# Side-chain changes in a nanobody designed against a VRR-NUC domain-containing protein

The target is a VRR-NUC domain-containing protein.

Target sequence: MSKKKKLWSKQSIYTTVDGLEVSMDSSWETAFAKRLDELGVKWVRDESMHFLYHTIRGRKRKYIPDFYLPDYGVYIEVKGYWTDAARHKMKDVQEKNPIKIVILESLDEINNFEVPLI

Starting nanobody, numbered sequentially along the chain: QVQLVESGGGLVQPGGSLRLSCAASGFTFSKYSMAWFRQAPGKEREGVSWLSSFFRRATYVDSVKDRFTISRHNANNTVYLQMNMLKPEDTAIYYCAASPADPLRLSPGFFYYWGQGTQVTVSS

Here is the predicted structure of the unmutated complex.
């Protein structure tokens, strides 16, 4: 495992402004949902939203973004620790799919996140 | 395939100005974030400025704020770094870099394409 995901993962339930309960896999994902709600920005977390990429060794894998912002057509990845494989994934998935990924690497970046004016 | 070519470096006196250019080819220029990094002798490469493709705004490391301006000209696939009020501590090799991602932090690990570098020397 990289370790058993269940053993040290802290799932939490986030309640949206509409009263919908959404599962979060980390405190940073919860923090970002709160930031988006503060900004009044619509967001989606949906595991069916996946994109294919190839690993460094050429194997096909699926990428599921942390968030999607439908009003901006942008996906969000919230991650503080980066391996070479994870960096390659971000390059390859964006070069092989018509998507744009914004990367948030710290709690400060999450808490100070802004969207461009439309 | 992807190619980044820097130009415009040189020797300049303290207080002087230089304009660096980076000509890009081999990718859809408007979809990529563009950045300038620099490396002084014996030091790690550090971020200077970047222009996010999503946010469409320029960000600068604190040491160059109000002195440097990054810009891009999409019609000729070129990014520029206007450097004013140059100081001896700005002496470095300056590198143009490109990324399909939009990190909020200017980290070399997310910039996948690099130019060869252009030397900037600030000395009296």
């Amino acid at each position: 495992m990289s370790k058993k995901k269940k053993l040290w993962s802290k799932q939490s339930i986030y309640t949206t402004v509409d009263g919908l309960e959404v599962s979060m896999d980390s405190s940073w994902e919860t923090a970002f949902a709160k930031r988006l709600d503060e900004l009044g920005v619509k967001w989606v977390r949906d595991e069916s939203m996946h994109f294919l990429y190839h690993t460094i060794r050429g194997r096909k894998r699926k990428y599921i973004p942390d968030f999607y912002l439908p009003d901006y057509g942008v996906y969000i990845e919230v991650k503080g620790y980066w391996t070479d494989a994870a960096r390659h994934k971000m390059k390859d998935v964006q070069e092989k799919n018509p998507i744009k990924i914004v990367i948030l690497e710290s709690l400060d970046e999450i808490n100070n996140f802004e969207v461009p004016l439309i | 395939q992807v190619q980044l070519v820097e130009s415009g470096g040189g020797l300049v006196q303290p207080g002087g100005s230089l304009r660096l250019s980076c000509a890009a080819s081999g990718f859809t220029f408007s979809k990529y974030s563009m950045a300038w990094f620099r490396q002084a002798p014996g030091k790690e490469r550090e971020g200077v400025s970047w222009l996010s493709s999503f946010f469409r705004r320029a960000t600068y490391v604190d040491s160059v704020k109000d002195r440097f301006t990054i810009s891009r000209h999409n019609a000729n696939n070129t990014v520029y770094l206007q450097m004013n009020m140059l100081k001896p501590e700005d002496t470095a090799i300056y590198y143009c870099a490109a990324s399909p991602a939009d990190p909020l932090r200017l980290s070399p690990g997310f910039f996948y394409y690099w130019g060869q570098g252009t030397q900037v020397t600030v000395s009296s």

All structures and shifts in binding described here are predictions, not measurements.

## CDR3 beside the target's Glu105

The first candidate is R105H + F110K. In the starting design, the initial reference, binder Arg105 lies against target Glu105 and forms a salt bridge with Glu109, while binder Phe110 contacts target Trp82, Arg87, Ile103 and Glu105. Following these changes, the nanobody is predicted to bind far more weakly. No reliable binding geometry emerges, perhaps because a charge pair and an aromatic contact are removed together.

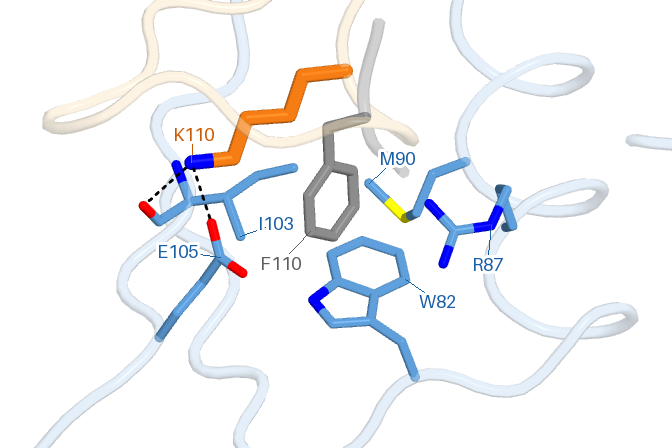
F110K, with the old side chain in gray, the new in orange, and target Trp82, Arg87, Met90, Ile103 and Glu105 in blue. The close-ups each come from a single predicted structure, whose polar contacts are dashed; the discussion ignores those that don't recur across predictions.

P100T + P103R replaces binder Pro100, which rests on target Gln94 and makes a backbone hydrogen bond to Lys100, and binder Pro103, which grazes target Ile103 and Glu105. The pair seems to help predicted binding and becomes the reference. Thr100 keeps the backbone bond and hydrogen-bonds to Gln94, while Arg103 lies along Ile103 and forms a salt bridge with Glu105. These gains may outweigh losses elsewhere, including binder Tyr32's hydrogen bond to target Glu95.

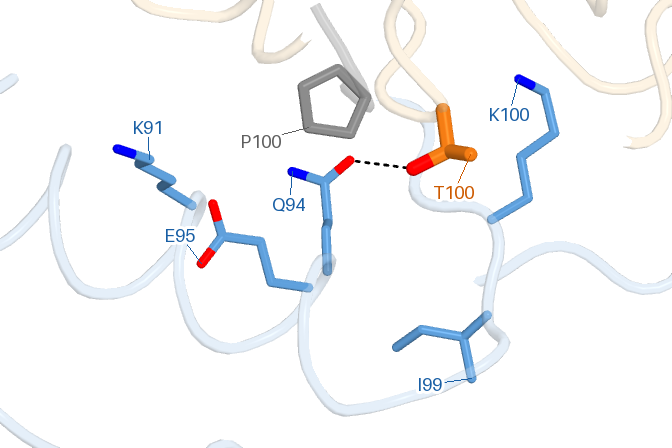
P100T beside target Lys91, Gln94, Glu95, Ile99 and Lys100.

## CDR2 and the target's strands

In F55I + D102N + R105K, binder Phe55 initially contacts target Val102 and Phe113, and Arg105 pairs with target Glu109. Binder Asp102 forms a salt bridge with target Lys100 and backbone bonds with target Ile101 and Ile103. The model expects binding to fall sharply. It cannot place this candidate with confidence; the lost charge at 102 is one possible cause.

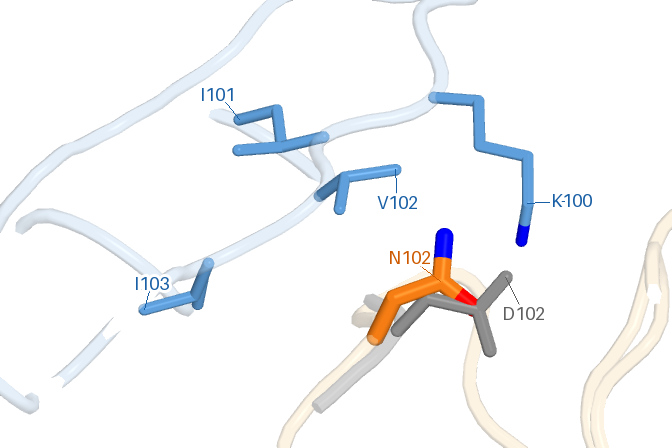
D102N laid onto the earlier design's pose, with target Lys100, Ile101, Val102 and Ile103.

F55P + Y112F alters the same Phe55 along with binder Tyr112, which touches target Lys91 and hydrogen-bonds to Gln94. With both in place, computed binding drops steeply. The complex is too uncertain to yield contacts, but proline removes an aromatic ring and may distort CDR2, while phenylalanine lacks tyrosine's hydroxyl.

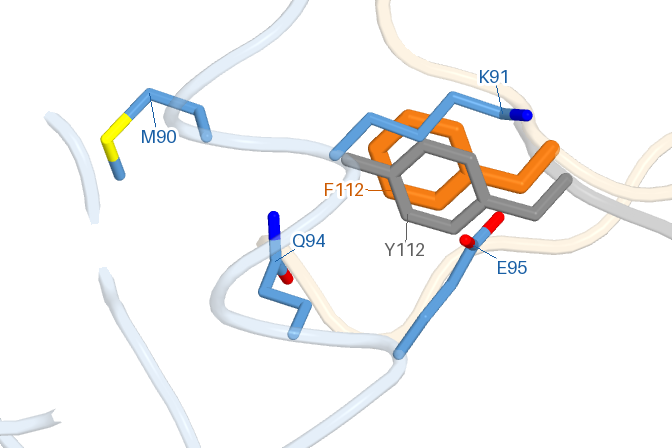
Y112F near target Met90, Lys91, Gln94 and Glu95.

S53T + F54L + L104D involves binder Ser53, hydrogen-bonded to target Lys100; Phe54, seated among target Tyr72, Val74, Val102, Phe113 and Pro116; and Leu104, against target Glu109. The predicted outlook is strongly negative. No dependable arrangement is found, though leucine may underfill the hydrophobic patch and aspartate may repel Glu109.

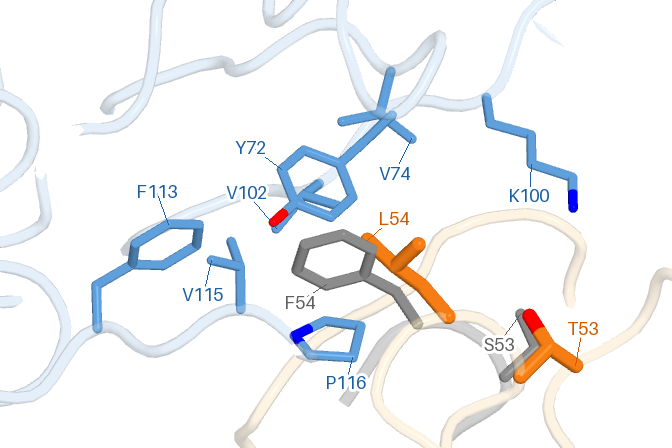
S53T + F54L among target Tyr72, Val74, Lys100, Val102, Phe113 and Pro116.

## The helix carrying the target's Gln94

A101I + Y113R changes binder Ala101, whose backbone bonds to target Gln94, and Tyr113, which has no consistent partner in the reference. On this prediction, binding would be stronger, and the candidate becomes the reference. Binder Ile101 fits against target Met90, Gln94 and Ile103, whereas Arg113 remains unengaged, suggesting that added hydrophobic burial matters more. Binder Phe54 also reaches target Val115, Ser99 hydrogen-bonds to target Gln94, and Thr100 gains a backbone bond with target Ile101.

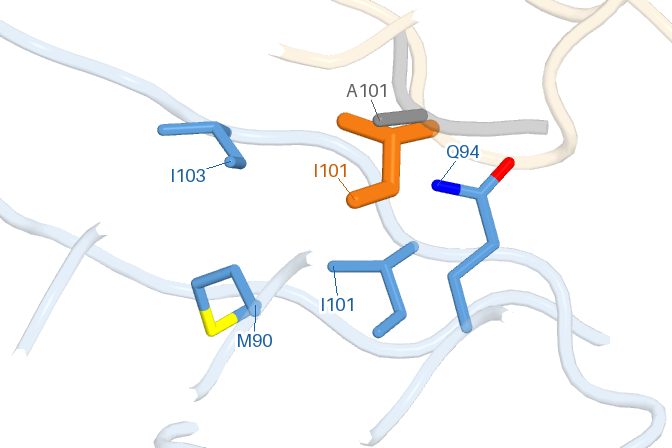
A101I beside target Met90, Gln94, Ile101 and Ile103.

S53A + F54L + Y112D replaces the serine bonded to target Lys100, the ring in the hydrophobic patch, and binder Tyr112, now against target Gln94 and Glu95. Following these changes, modelled binding is much weaker. Ala53 loses the bond, Asp112 touches only Gln94, and Leu54 keeps just Val74 and Pro116 of the patch, although it reaches target Lys100 and the Leu117 backbone. Binder Arg56 shifts its contacts, and Thr100 loses a bond to Gln94. Poorer hydrophobic coverage and an acid near Glu95 may both contribute.

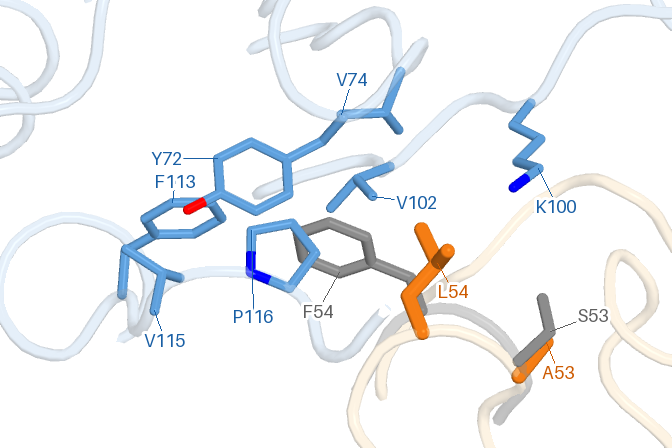
S53A + F54L among target Tyr72, Val74, Lys100, Val102, Phe113 and Pro116.

R103Q + L104I + Y112L alters binder Arg103, paired with target Glu105; Leu104, against target Glu109; and Tyr112, against target Gln94 and Glu95. The combination appears to improve predicted binding and is carried forward as the reference. Gln103 stays on target Ile103 and exchanges the salt bridge for a hydrogen bond, Ile104 retains Glu109, and Leu112 adds target Lys91 to tyrosine's contacts. Leucine may suit the aliphatic stems of these polar helix residues, but its effect is not isolated.

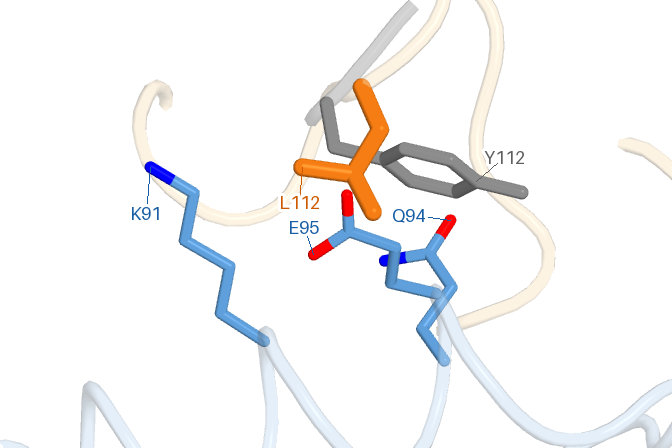
Y112L beside target Lys91, Gln94 and Glu95.

F55L + F110Y changes two binder rings: Phe55, on target Val102 and Phe113, and Phe110, now on target Trp82, Arg87, Met90 and Lys91. The model expects binding to fall. Leu55 keeps both partners, but Tyr110 loses Trp82 and Arg87, suggesting that the added hydroxyl is poorly accommodated.

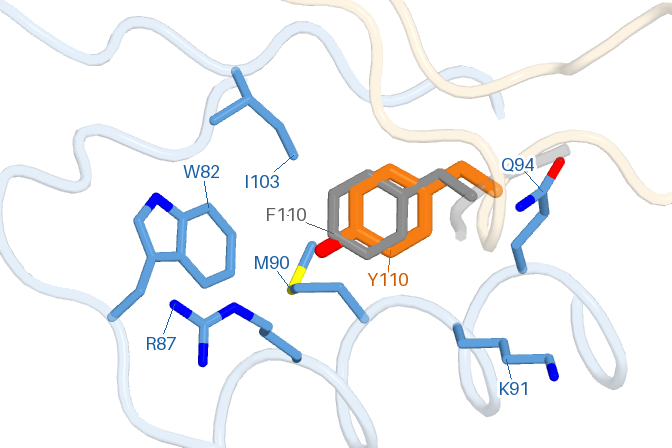
F110Y among target Trp82, Arg87, Met90, Lys91, Gln94 and Ile103.

S99T + I104L modifies binder Ser99, hydrogen-bonded to target Gln94, and Ile104, against target Glu109. With these in place, computed binding stays about level, and the reference is retained. Both contacts persist, probably because threonine preserves the hydroxyl and leucine the aliphatic bulk.

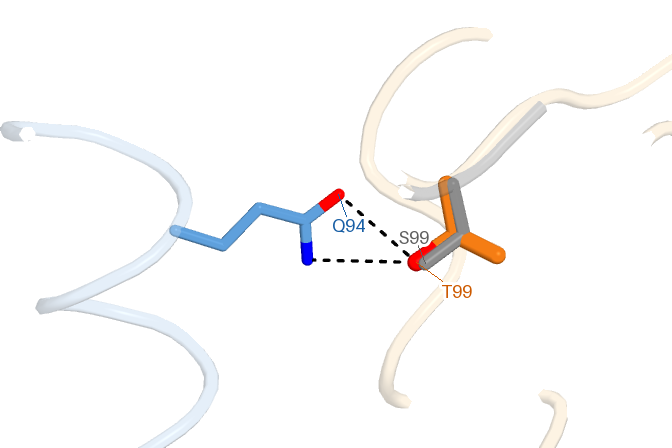
S99T beside target Gln94.

## CDR3 between strand and helix

D102V + I104H replaces binder Asp102, the charge partner of target Lys100, and Ile104, beside target Glu109. The predicted outlook is markedly unfavorable. Binder Val102 keeps the backbone bonds but cannot form the salt bridge, binder Lys31 and Ser53 lose their bonds to Lys100, and His104 scarcely reaches Glu109. The aspartate may therefore organize a wider polar network around the lysine.

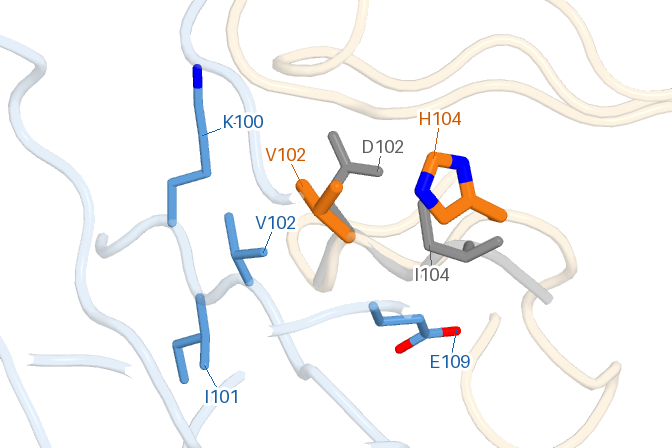
D102V + I104H with target Lys100, Ile101, Val102 and Glu109.

S99D + G109Q changes the serine bonded to target Gln94 and binder Gly109, which only brushes target Lys91. On this prediction, binding would be far weaker. Asp99 makes only marginal contact with target Gln94 and Lys100. Gln109 reaches target Arg87, and binder Thr100 and Phe110 gain contacts, but the lost hydrogen bond and a poorly paired charge may cost more.

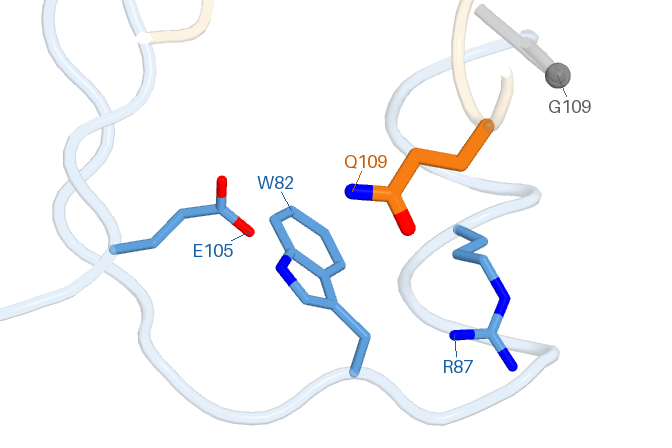
G109Q near target Trp82, Arg87 and Glu105.

T100R + Q103P + F110G alters binder Thr100, bonded to target Gln94 and the backbone of target Ile99 and Ile101; Gln103, bonded to target Glu105; and Phe110, spanning target Trp82 and the helix. Following these changes, predicted binding is greatly reduced. Arg100 spreads over target Gln94 and Pro98 through Lys100 but loses the Ile99 bond. Pro103 loses Glu105, binder Ile104 leaves target Glu109, and Gly110 keeps only a backbone bond to Gln94. Removing the ring plausibly leaves a gap that arginine's contacts cannot offset.

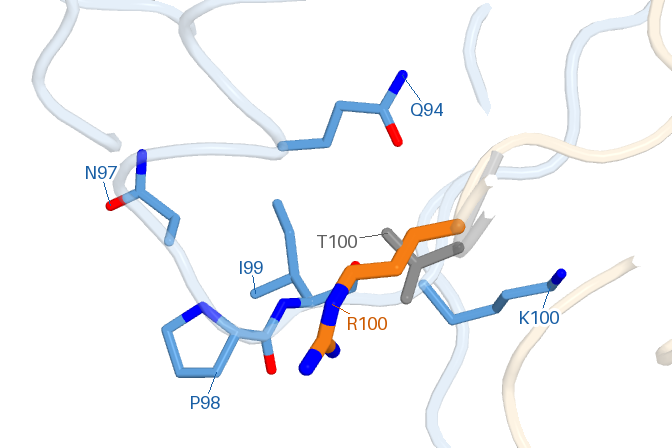
T100R beside target Gln94, Asn97, Pro98, Ile99 and Lys100.

S99V + T100S changes the neighboring binder hydroxyl residues that bond to target Gln94 and the Ile99 backbone. The pair seems to hurt modelled binding severely. Val99 hardly meets Gln94, while Ser100 bonds to it but lets go of the target backbone at Ile99 and Ile101. The loop probably loses anchoring to both helix and strand.

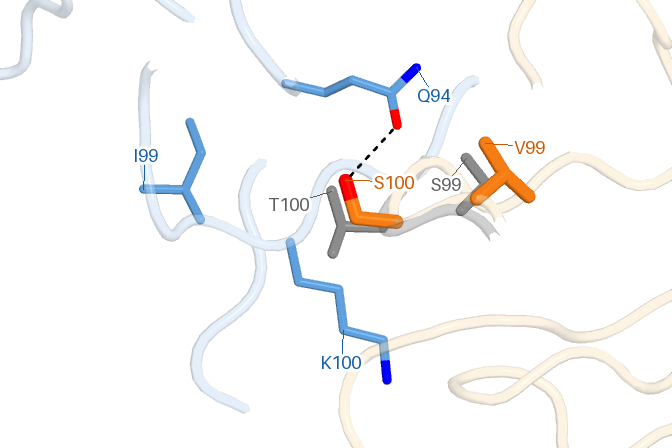
S99V + T100S with target Gln94, Ile99 and Lys100.

S99G + D102S removes the hydroxyl bonded to target Gln94 and the carboxylate paired with target Lys100. The model expects a large fall in binding. No trustworthy complex results, so attributing the fall to these two lost interactions remains an inference.

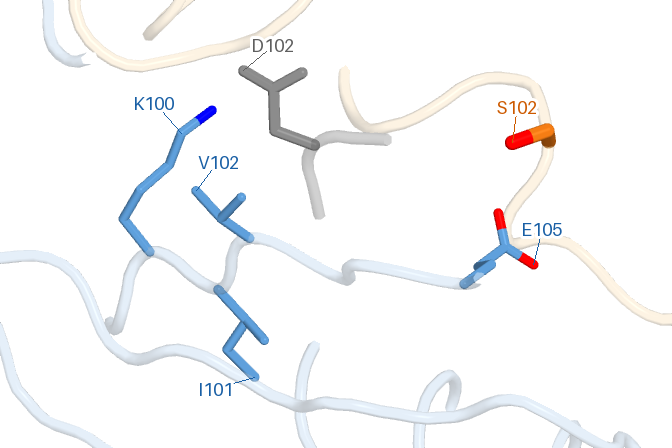
D102S laid onto the earlier design's pose, with target Lys100, Ile101, Val102 and Glu105.

S99D + F110M replaces binder Ser99, at target Gln94, and Phe110, on target Trp82, Arg87, Met90 and Lys91. With both in place, predicted binding declines sharply. Asp99 again fails to hydrogen-bond, and the Met110 side chain retains only Met90, suggesting that a flexible chain covers this surface less well than a ring.

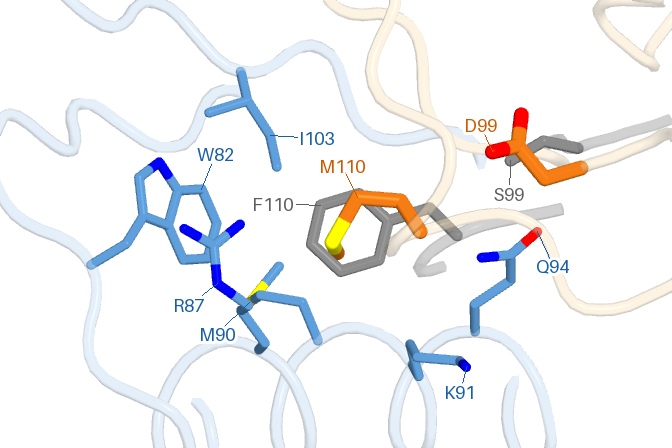
S99D + F110M among target Trp82, Arg87, Met90, Lys91, Gln94 and Ile103.

## The interface as a whole

The best design carries P100T + A101I + P103Q + L104I + Y112L + Y113R. It has a confidently modelled interface and is predicted to bind far better than the starting nanobody.

Final sequence: QVQLVESGGGLVQPGGSLRLSCAASGFTFSKYSMAWFRQAPGKEREGVSWLSSFFRRATYVDSVKDRFTISRHNANNTVYLQMNMLKPEDTAIYYCAASTIDQIRLSPGFFLRWGQGTQVTVSS

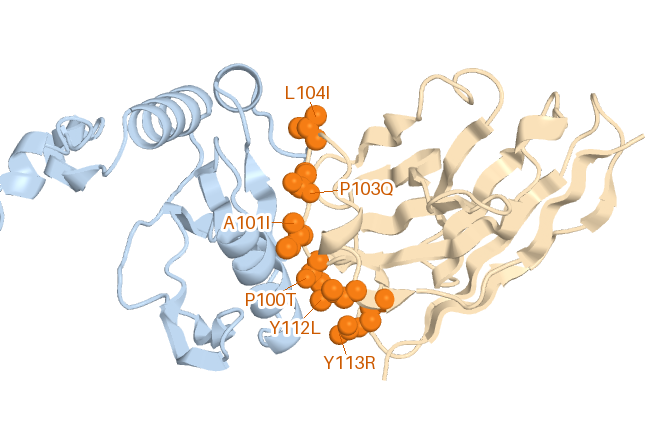
The final complex, with the target pale blue, the binder pale orange and side chains that differ from the start as orange spheres.

The predictions favor a CDR3 that pairs its backbone with the target strand at Ile101 and Ile103, through binder Thr100 and Asp102, with the aspartate also engaging target Lys100. They favor small hydroxyl side chains at binder positions 53 and 99, for target Lys100 and Gln94 respectively. The preferred nonpolar contacts come from binder Phe54 and Phe55 on the patch around target Val102 and Phe113, Phe110 beside target Trp82, and aliphatic side chains at 101 and 112 along the helix. Near the target's Glu105 and Glu109, the favored binder residues are Gln103, Arg105 and either isoleucine or leucine at 104.

The predictions disfavor replacing those phenylalanines, neutralizing Asp102, removing the hydroxyl at 99, or placing aspartate at 99, 104 or 112. Because every candidate combines changes, each of these single-position preferences is inferred.